# Minibinder design against a DUF503 domain-containing protein

The target is a DUF503 domain-containing protein from a Marinimicrobia bacterium.

Target sequence: MAVGILHLELRLLSPRSLKEKRSILKPLKNYLQKTHGVSVAEVEHQDSWQLTGLEIALVSNDRSFLQTALSQLSRSLENKFPVMLSREQVELR

Starting binder sequence: NNEDDDEDDTEAGRKRRARRNIAIARGEIAKFRAMIRAGTLSPVDERKARVFIADDEQLIASLERIL

Computed backbone of the complex, before any changes:
Amino acid sequence: MAVGILHLELRLLSPRSLKEKRSILKPLKNYLQKTHGVSVAEVEHQDSWQLTGLEIALVSNDRSFLQTALSQLSRSLENKFPVMLSREQVELR
Amino acid sequence: NNEDDDEDDTEAGRKRRARRNIAIARGEIAKFRAMIRAGTLSPVDERKARVFIADDEQLIASLERIL
Repeated sequence: MAVGILHLELRLLSPRSLKEKRSILKPLKNYLQKTHGVSVAEVEHQDSWQLTGLEIALVSNDRSFLQTALSQLSRSLENKFPVMLSREQVELR
Repeated sequence: NNEDDDEDDTEAGRKRRARRNIAIARGEIAKFRAMIRAGTLSPVDERKARVFIADDEQLIASLERIL
């Protein structure tokens, strides 16, 4: 059994307040949780309008599945939400 | 070519990004399908892999309209 952790830093496009940031992040977190069944938390940049640091976790017995799935999530987010990927790192434990 | 092209906002830049993203998505689909064919995934992970495949297929269809 392994735990895959995706460390993401995302740049949010055009928010002017933390309220606008939340209106982008709430649907983004719901997509991750409901569509792909992953755990997600904001862990950095909580005070920034333009940046968010997320950690996303997935458990599986298959390390290749974890690597492929977590790598796709970062790209899916950039294509579905008004965000740009700034940093991405997949860690398998 | 992975220099600063990712931030190019011209039509040519958008099409280059779309082609790159389609190629990556096709590679991901192939990996998930190989895992399913190998029979090495749990039933839960196989179901998740099929959701990931469907996501990439929708993405490809969406990006192909731009080209």

All structures and changes in binding described here are predictions, and none has been measured.

1. E7Q, in the binder's first helix, ranks better than the starting design. It swaps a negative charge for a neutral amide of similar size. Neither side chain makes steady contact with the target, so the contacts do not explain the gain. This mutant becomes the baseline, the best design so far, on which the next change is made.

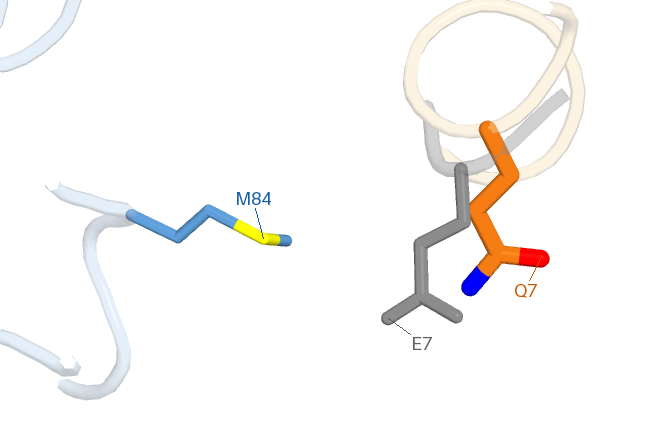
E7Q with target M84, showing the old side chain in gray, the new one in orange and the target in blue. In every panel, a dashed line is a polar contact in that particular model; the discussion ignores those that don't recur across predictions.

2. V51I, in the binder's third helix, is predicted to be harmful. Both side chains rest against target T35, but elsewhere binder N21 loses its hydrogen bond to target N79, and binder D55 stops packing against target Y31. The extra carbon may shift how the binder sits. The baseline keeps V51.

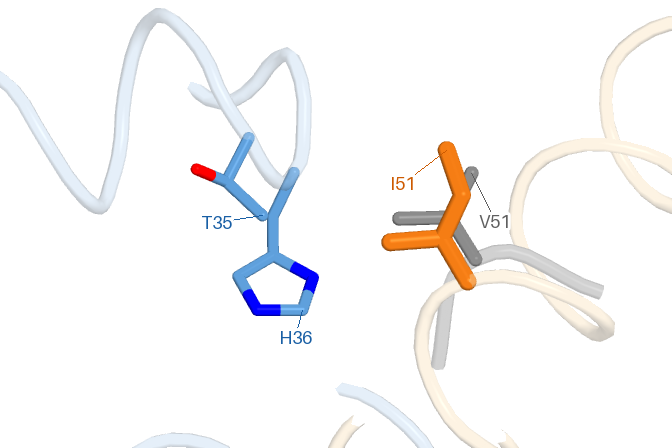
V51I with target T35 and H36.

3. F32V, in the binder's second helix, brings a large predicted loss. The phenylalanine ring lies across target F65, T68 and A69, whereas the mutant cannot be placed on the target with confidence. Valine is also nonpolar, but probably too short to cover this patch. F32 stays.

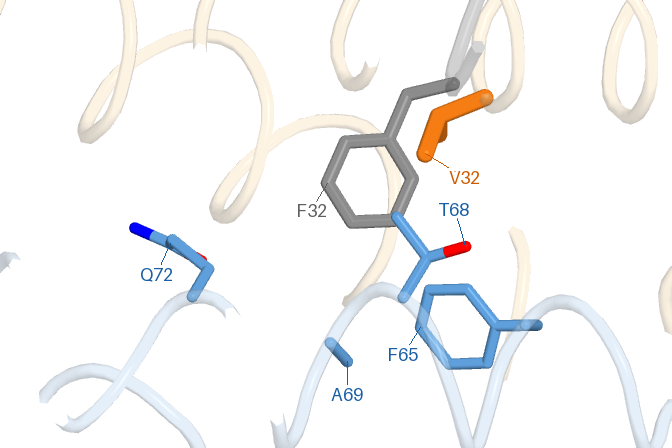
F32V with target F65, T68, A69 and Q72.

4. F52S, in the binder's third helix, ranks far worse. F52 fits among target H36, A69, Q72 and L73, and its backbone forms a hydrogen bond to Q72. With serine, no reliable binding arrangement emerges. A small polar side chain likely leaves this partly nonpolar site unfilled, and the change is dropped.

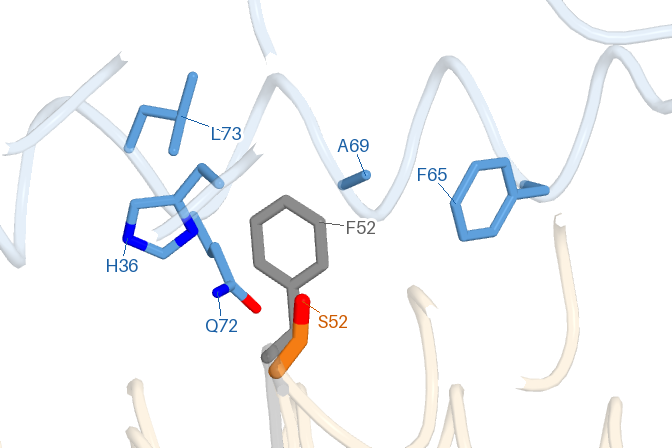
F52S with target H36, F65, A69, Q72 and L73.

5. D45F, in the binder's third helix, is predicted to be very harmful. The aspartate forms a hydrogen bond to S60, on a target strand, and sits against target F65. Phenylalanine is much bulkier and cannot supply that bond, which may be why the mutant's position on the target is uncertain. The baseline is unchanged.

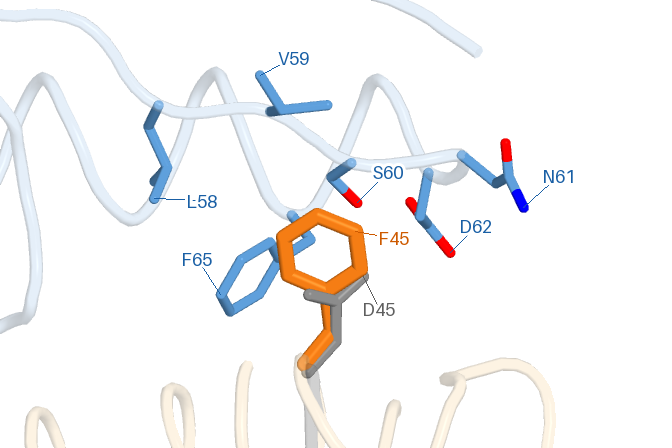
D45F laid onto the baseline's pose, with target L58, V59, S60, N61, D62 and F65.

6. D45S also ranks far worse and is discarded. The model finds no dependable fit, although serine is small and can form hydrogen bonds. Bulk alone therefore cannot account for the losses at this position. The bond to target S60 may need the reach or charge of aspartate.

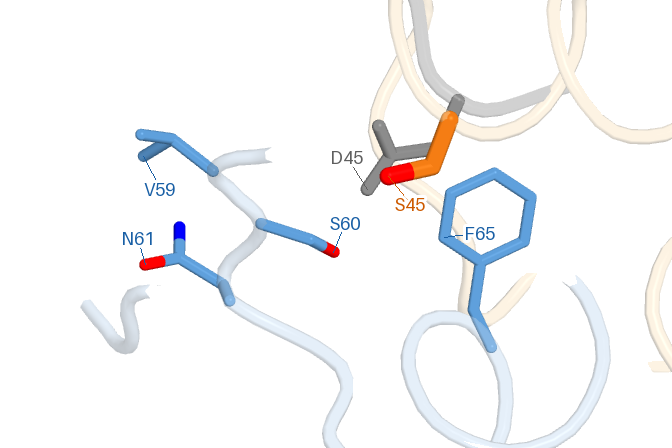
D45S laid onto the baseline's pose, with target V59, S60, N61 and F65.

7. F32A gives a large predicted loss. Only a methyl group remains where the ring covered target F65, T68 and A69, and the binder has no well-defined placement. Together with the valine result, this suggests that the patch needs a large side chain. F32 is retained.

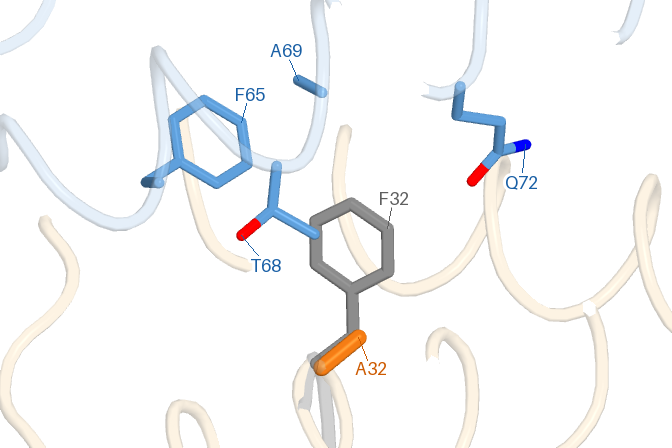
F32A laid onto the baseline's pose, with target F65, T68, A69 and Q72.

8. D55E, in the binder's third helix, is predicted to be helpful. The aspartate packs against and hydrogen-bonds to target Y31 and H36, and forms a salt bridge with target K80. Glutamate, one carbon longer, keeps the Y31 bond and the salt bridge, gives up H36 and the Y31 packing, and leans on target T35. Elsewhere, binder E28 gains contact with target T68, while binder N21 loses its bond to target N79. The longer arm may present the same charge more comfortably, though such a mixed exchange leaves the cause unclear. D55E joins E7Q in the baseline.

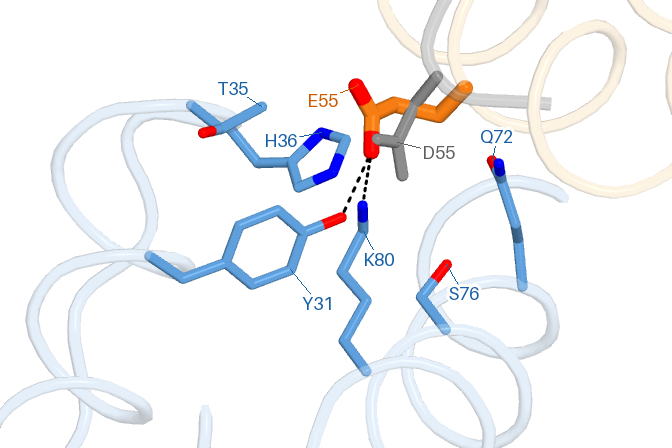
D55E with target Y31, T35, H36, Q72, S76 and K80.

9. With D45Y, the binder ranks far worse. Tyrosine has a hydroxyl, but at the end of a large ring, probably in the wrong place to replace the aspartate's bond to target S60. The modelled complex is too uncertain to show new contacts, and D45 remains.

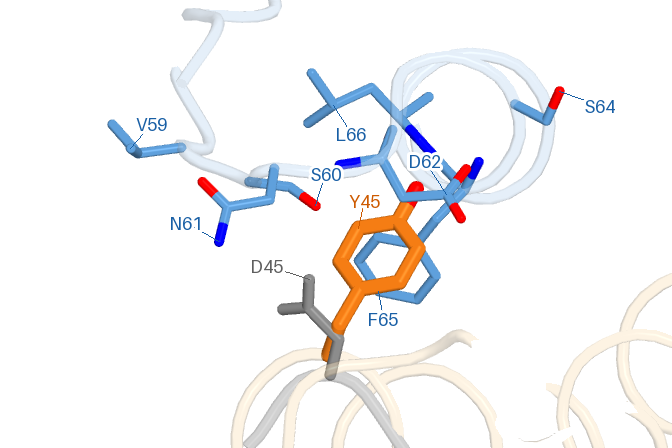
D45Y laid onto the baseline's pose, with target V59, S60, N61, D62, S64, F65 and L66.

10. E28Q, in the binder's second helix, is a predicted loss. The glutamate packs against target T68 and Q72 and forms a salt bridge with target R75. Glutamine keeps only the Q72 contact. Since the two side chains are nearly the same shape, the missing charge opposite R75 is the likely cause. The baseline keeps E28.

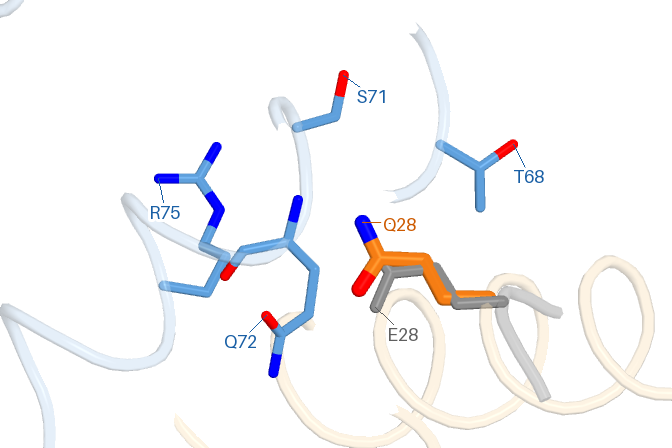
E28Q with target T68, S71, Q72 and R75.

11. D45V is predicted to be strongly harmful. Valine is close to aspartate in size, but it is branched and nonpolar, with no way to hydrogen-bond to target S60. The mutant has no trustworthy pose, which suggests that a nonpolar surface beside target F65 is not enough. It is not carried forward.

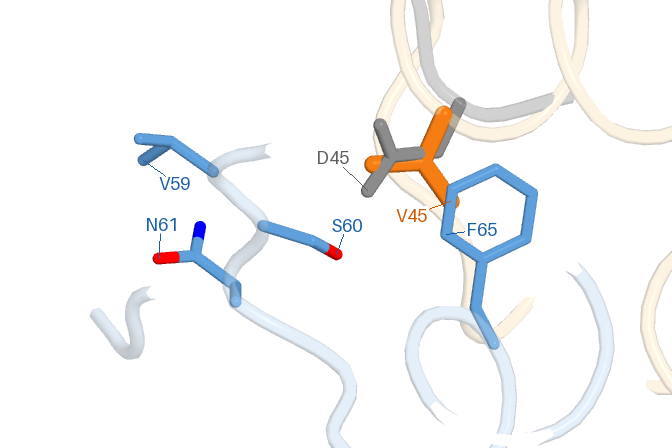
D45V laid onto the baseline's pose, with target V59, S60, N61 and F65.

12. F52Q ranks far worse, and the change is rejected. Glutamine is longer than serine, but it would bring a polar amide into the space beside target A69 and L73. Again the binder is not confidently positioned, so length without nonpolar character appears insufficient.

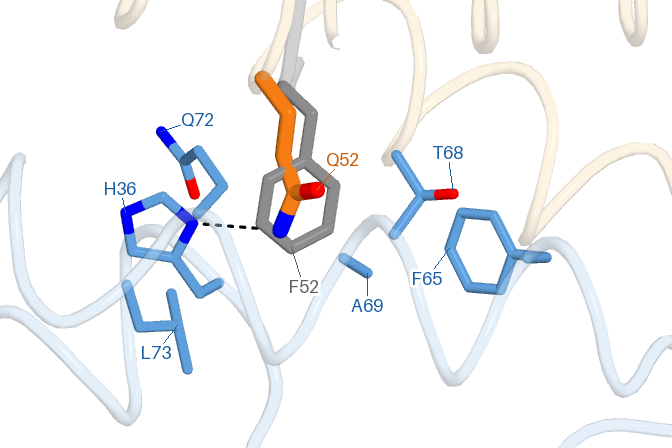
F52Q with target H36, F65, T68, A69, Q72 and L73.

13. F52M yields a predicted gain. Methionine keeps the ring's contacts with target H36, A69, Q72 and L73, along with the backbone hydrogen bond to Q72. Binder K48 gains hydrogen bonds to the backbone of target H36 and G37, while binder E28 loses contact with target T68 and binder A49 with target F65. Given the serine and glutamine results, the site seems to need a sizeable nonpolar side chain, though not an aromatic one. The flexibility of methionine may let the helix settle so that K48 reaches the target backbone. F52M enters the baseline.

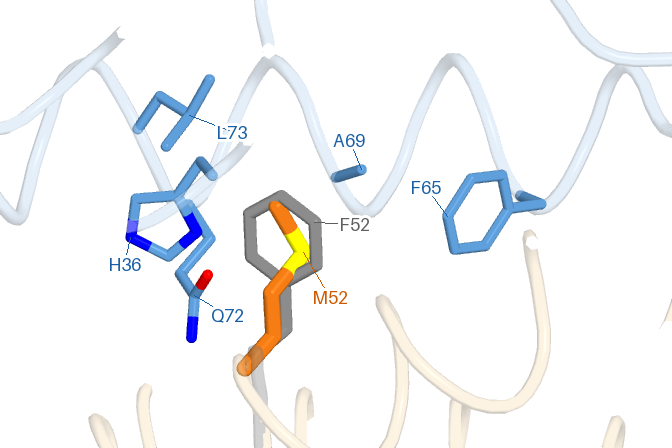
F52M with target H36, F65, A69, Q72 and L73.

14. E3N, in the loop at the binder's N terminus, is predicted to be harmless, ranking about level with the baseline. Neither residue has a lasting contact with the target, which fits the lack of effect from removing this charge. The change is not kept.

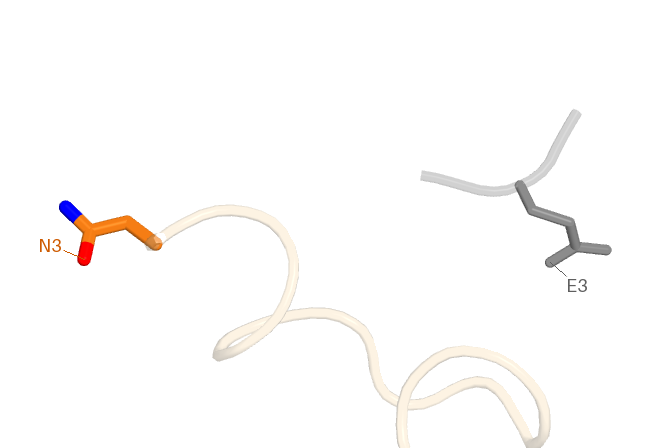
E3N with the old binder laid onto the new pose, and no target residue close enough to draw.

15. N21F, in the binder's second helix, ranks worse. In this baseline the asparagine only grazes target R75 and N79, and the phenylalanine merely brushes R75. Binder K48 also loses its bonds to the backbone of target H36 and G37. The ring finds little to pack against at this polar edge and may disturb the fit farther along the interface. N21 stays.

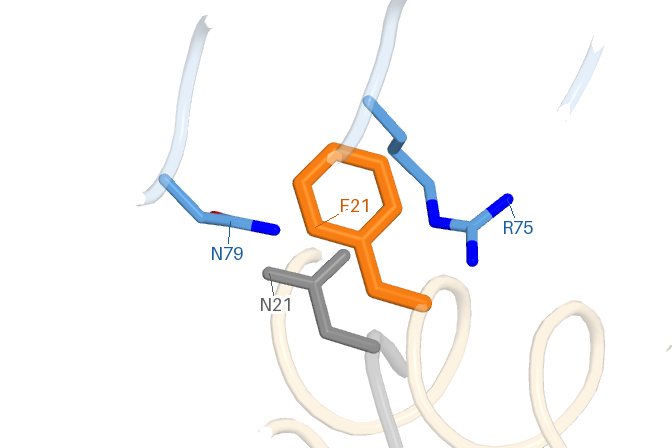
N21F with target R75 and N79.

16. D4E, in the binder's N-terminal loop, brings neither a clear predicted gain nor a loss. It lengthens an acidic side chain that has no steady hold on the target before or after. The baseline stays as it is.

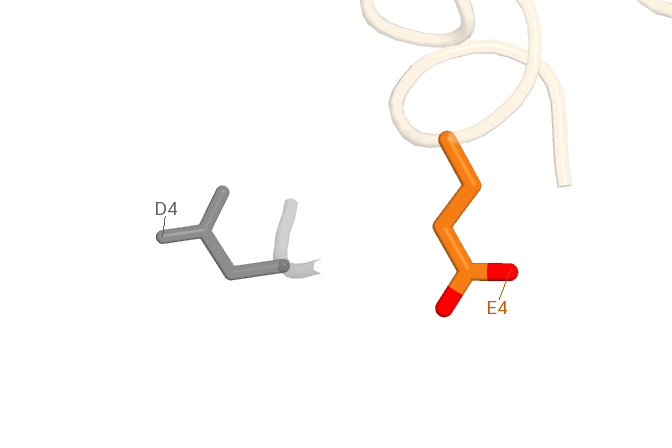
D4E with the old binder laid onto the new pose, and no target residue close enough to draw.

17. D45V, now made on the baseline carrying M52, again ranks far worse. The binder's placement is once more unresolved, so the bonds that binder K48 gained apparently cannot make up for losing the aspartate at target S60. D45 is kept.

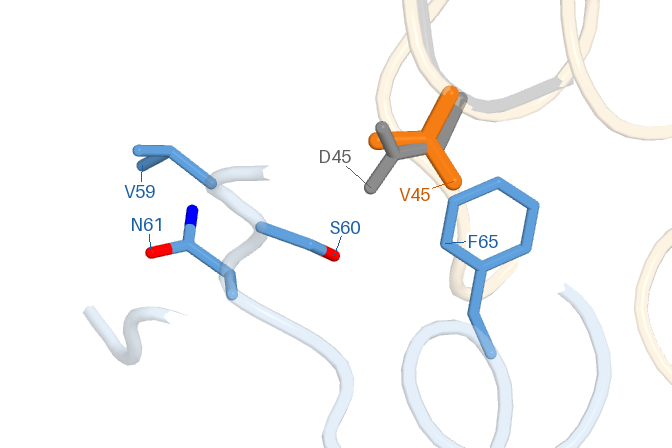
D45V laid onto the baseline's pose, with target V59, S60, N61 and F65.

The best design is the baseline from mutant 13, which carries E7Q, F52M and D55E. It ranks far better than the starting design, and its interface is predicted with confidence.

Final binder sequence: NNEDDDQDDTEAGRKRRARRNIAIARGEIAKFRAMIRAGTLSPVDERKARVMIAEDEQLIASLERIL

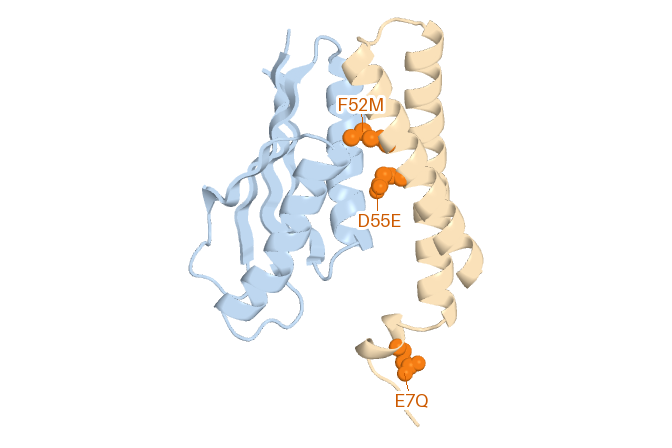
The whole final complex, with the target in pale blue, the binder in pale orange and the side chains that differ from the start as orange spheres.

Against this target, the predictions favor a nonpolar center with well-placed polar groups around it, presented by the binder's second and third helices. Binder position 32 appears to need a large side chain such as phenylalanine over target F65, T68 and A69. Position 52 favors a sizeable nonpolar residue among target H36, A69, Q72 and L73, with methionine ahead of phenylalanine. Binder M35 and L41 also cover target F65, though neither was varied.

Around that center, the predictions favor aspartate at binder position 45 for the hydrogen bond to target S60, glutamate at 28 to pair with target R75, and glutamate at 55 beside target Y31. In the final model, binder K48 bonds to the backbone of target H36 and G37, and binder D56 bonds to target Q72 and pairs with R75, but these positions are untested. Away from the interface, glutamine is preferred at binder position 7 for reasons the contacts do not reveal.

The largest predicted losses come from shrinking binder F32, putting a polar residue at 52, or replacing D45 with any of the residues tried. Neutralizing E28 and adding bulk at 21 or 51 are also predicted to be harmful and are best avoided.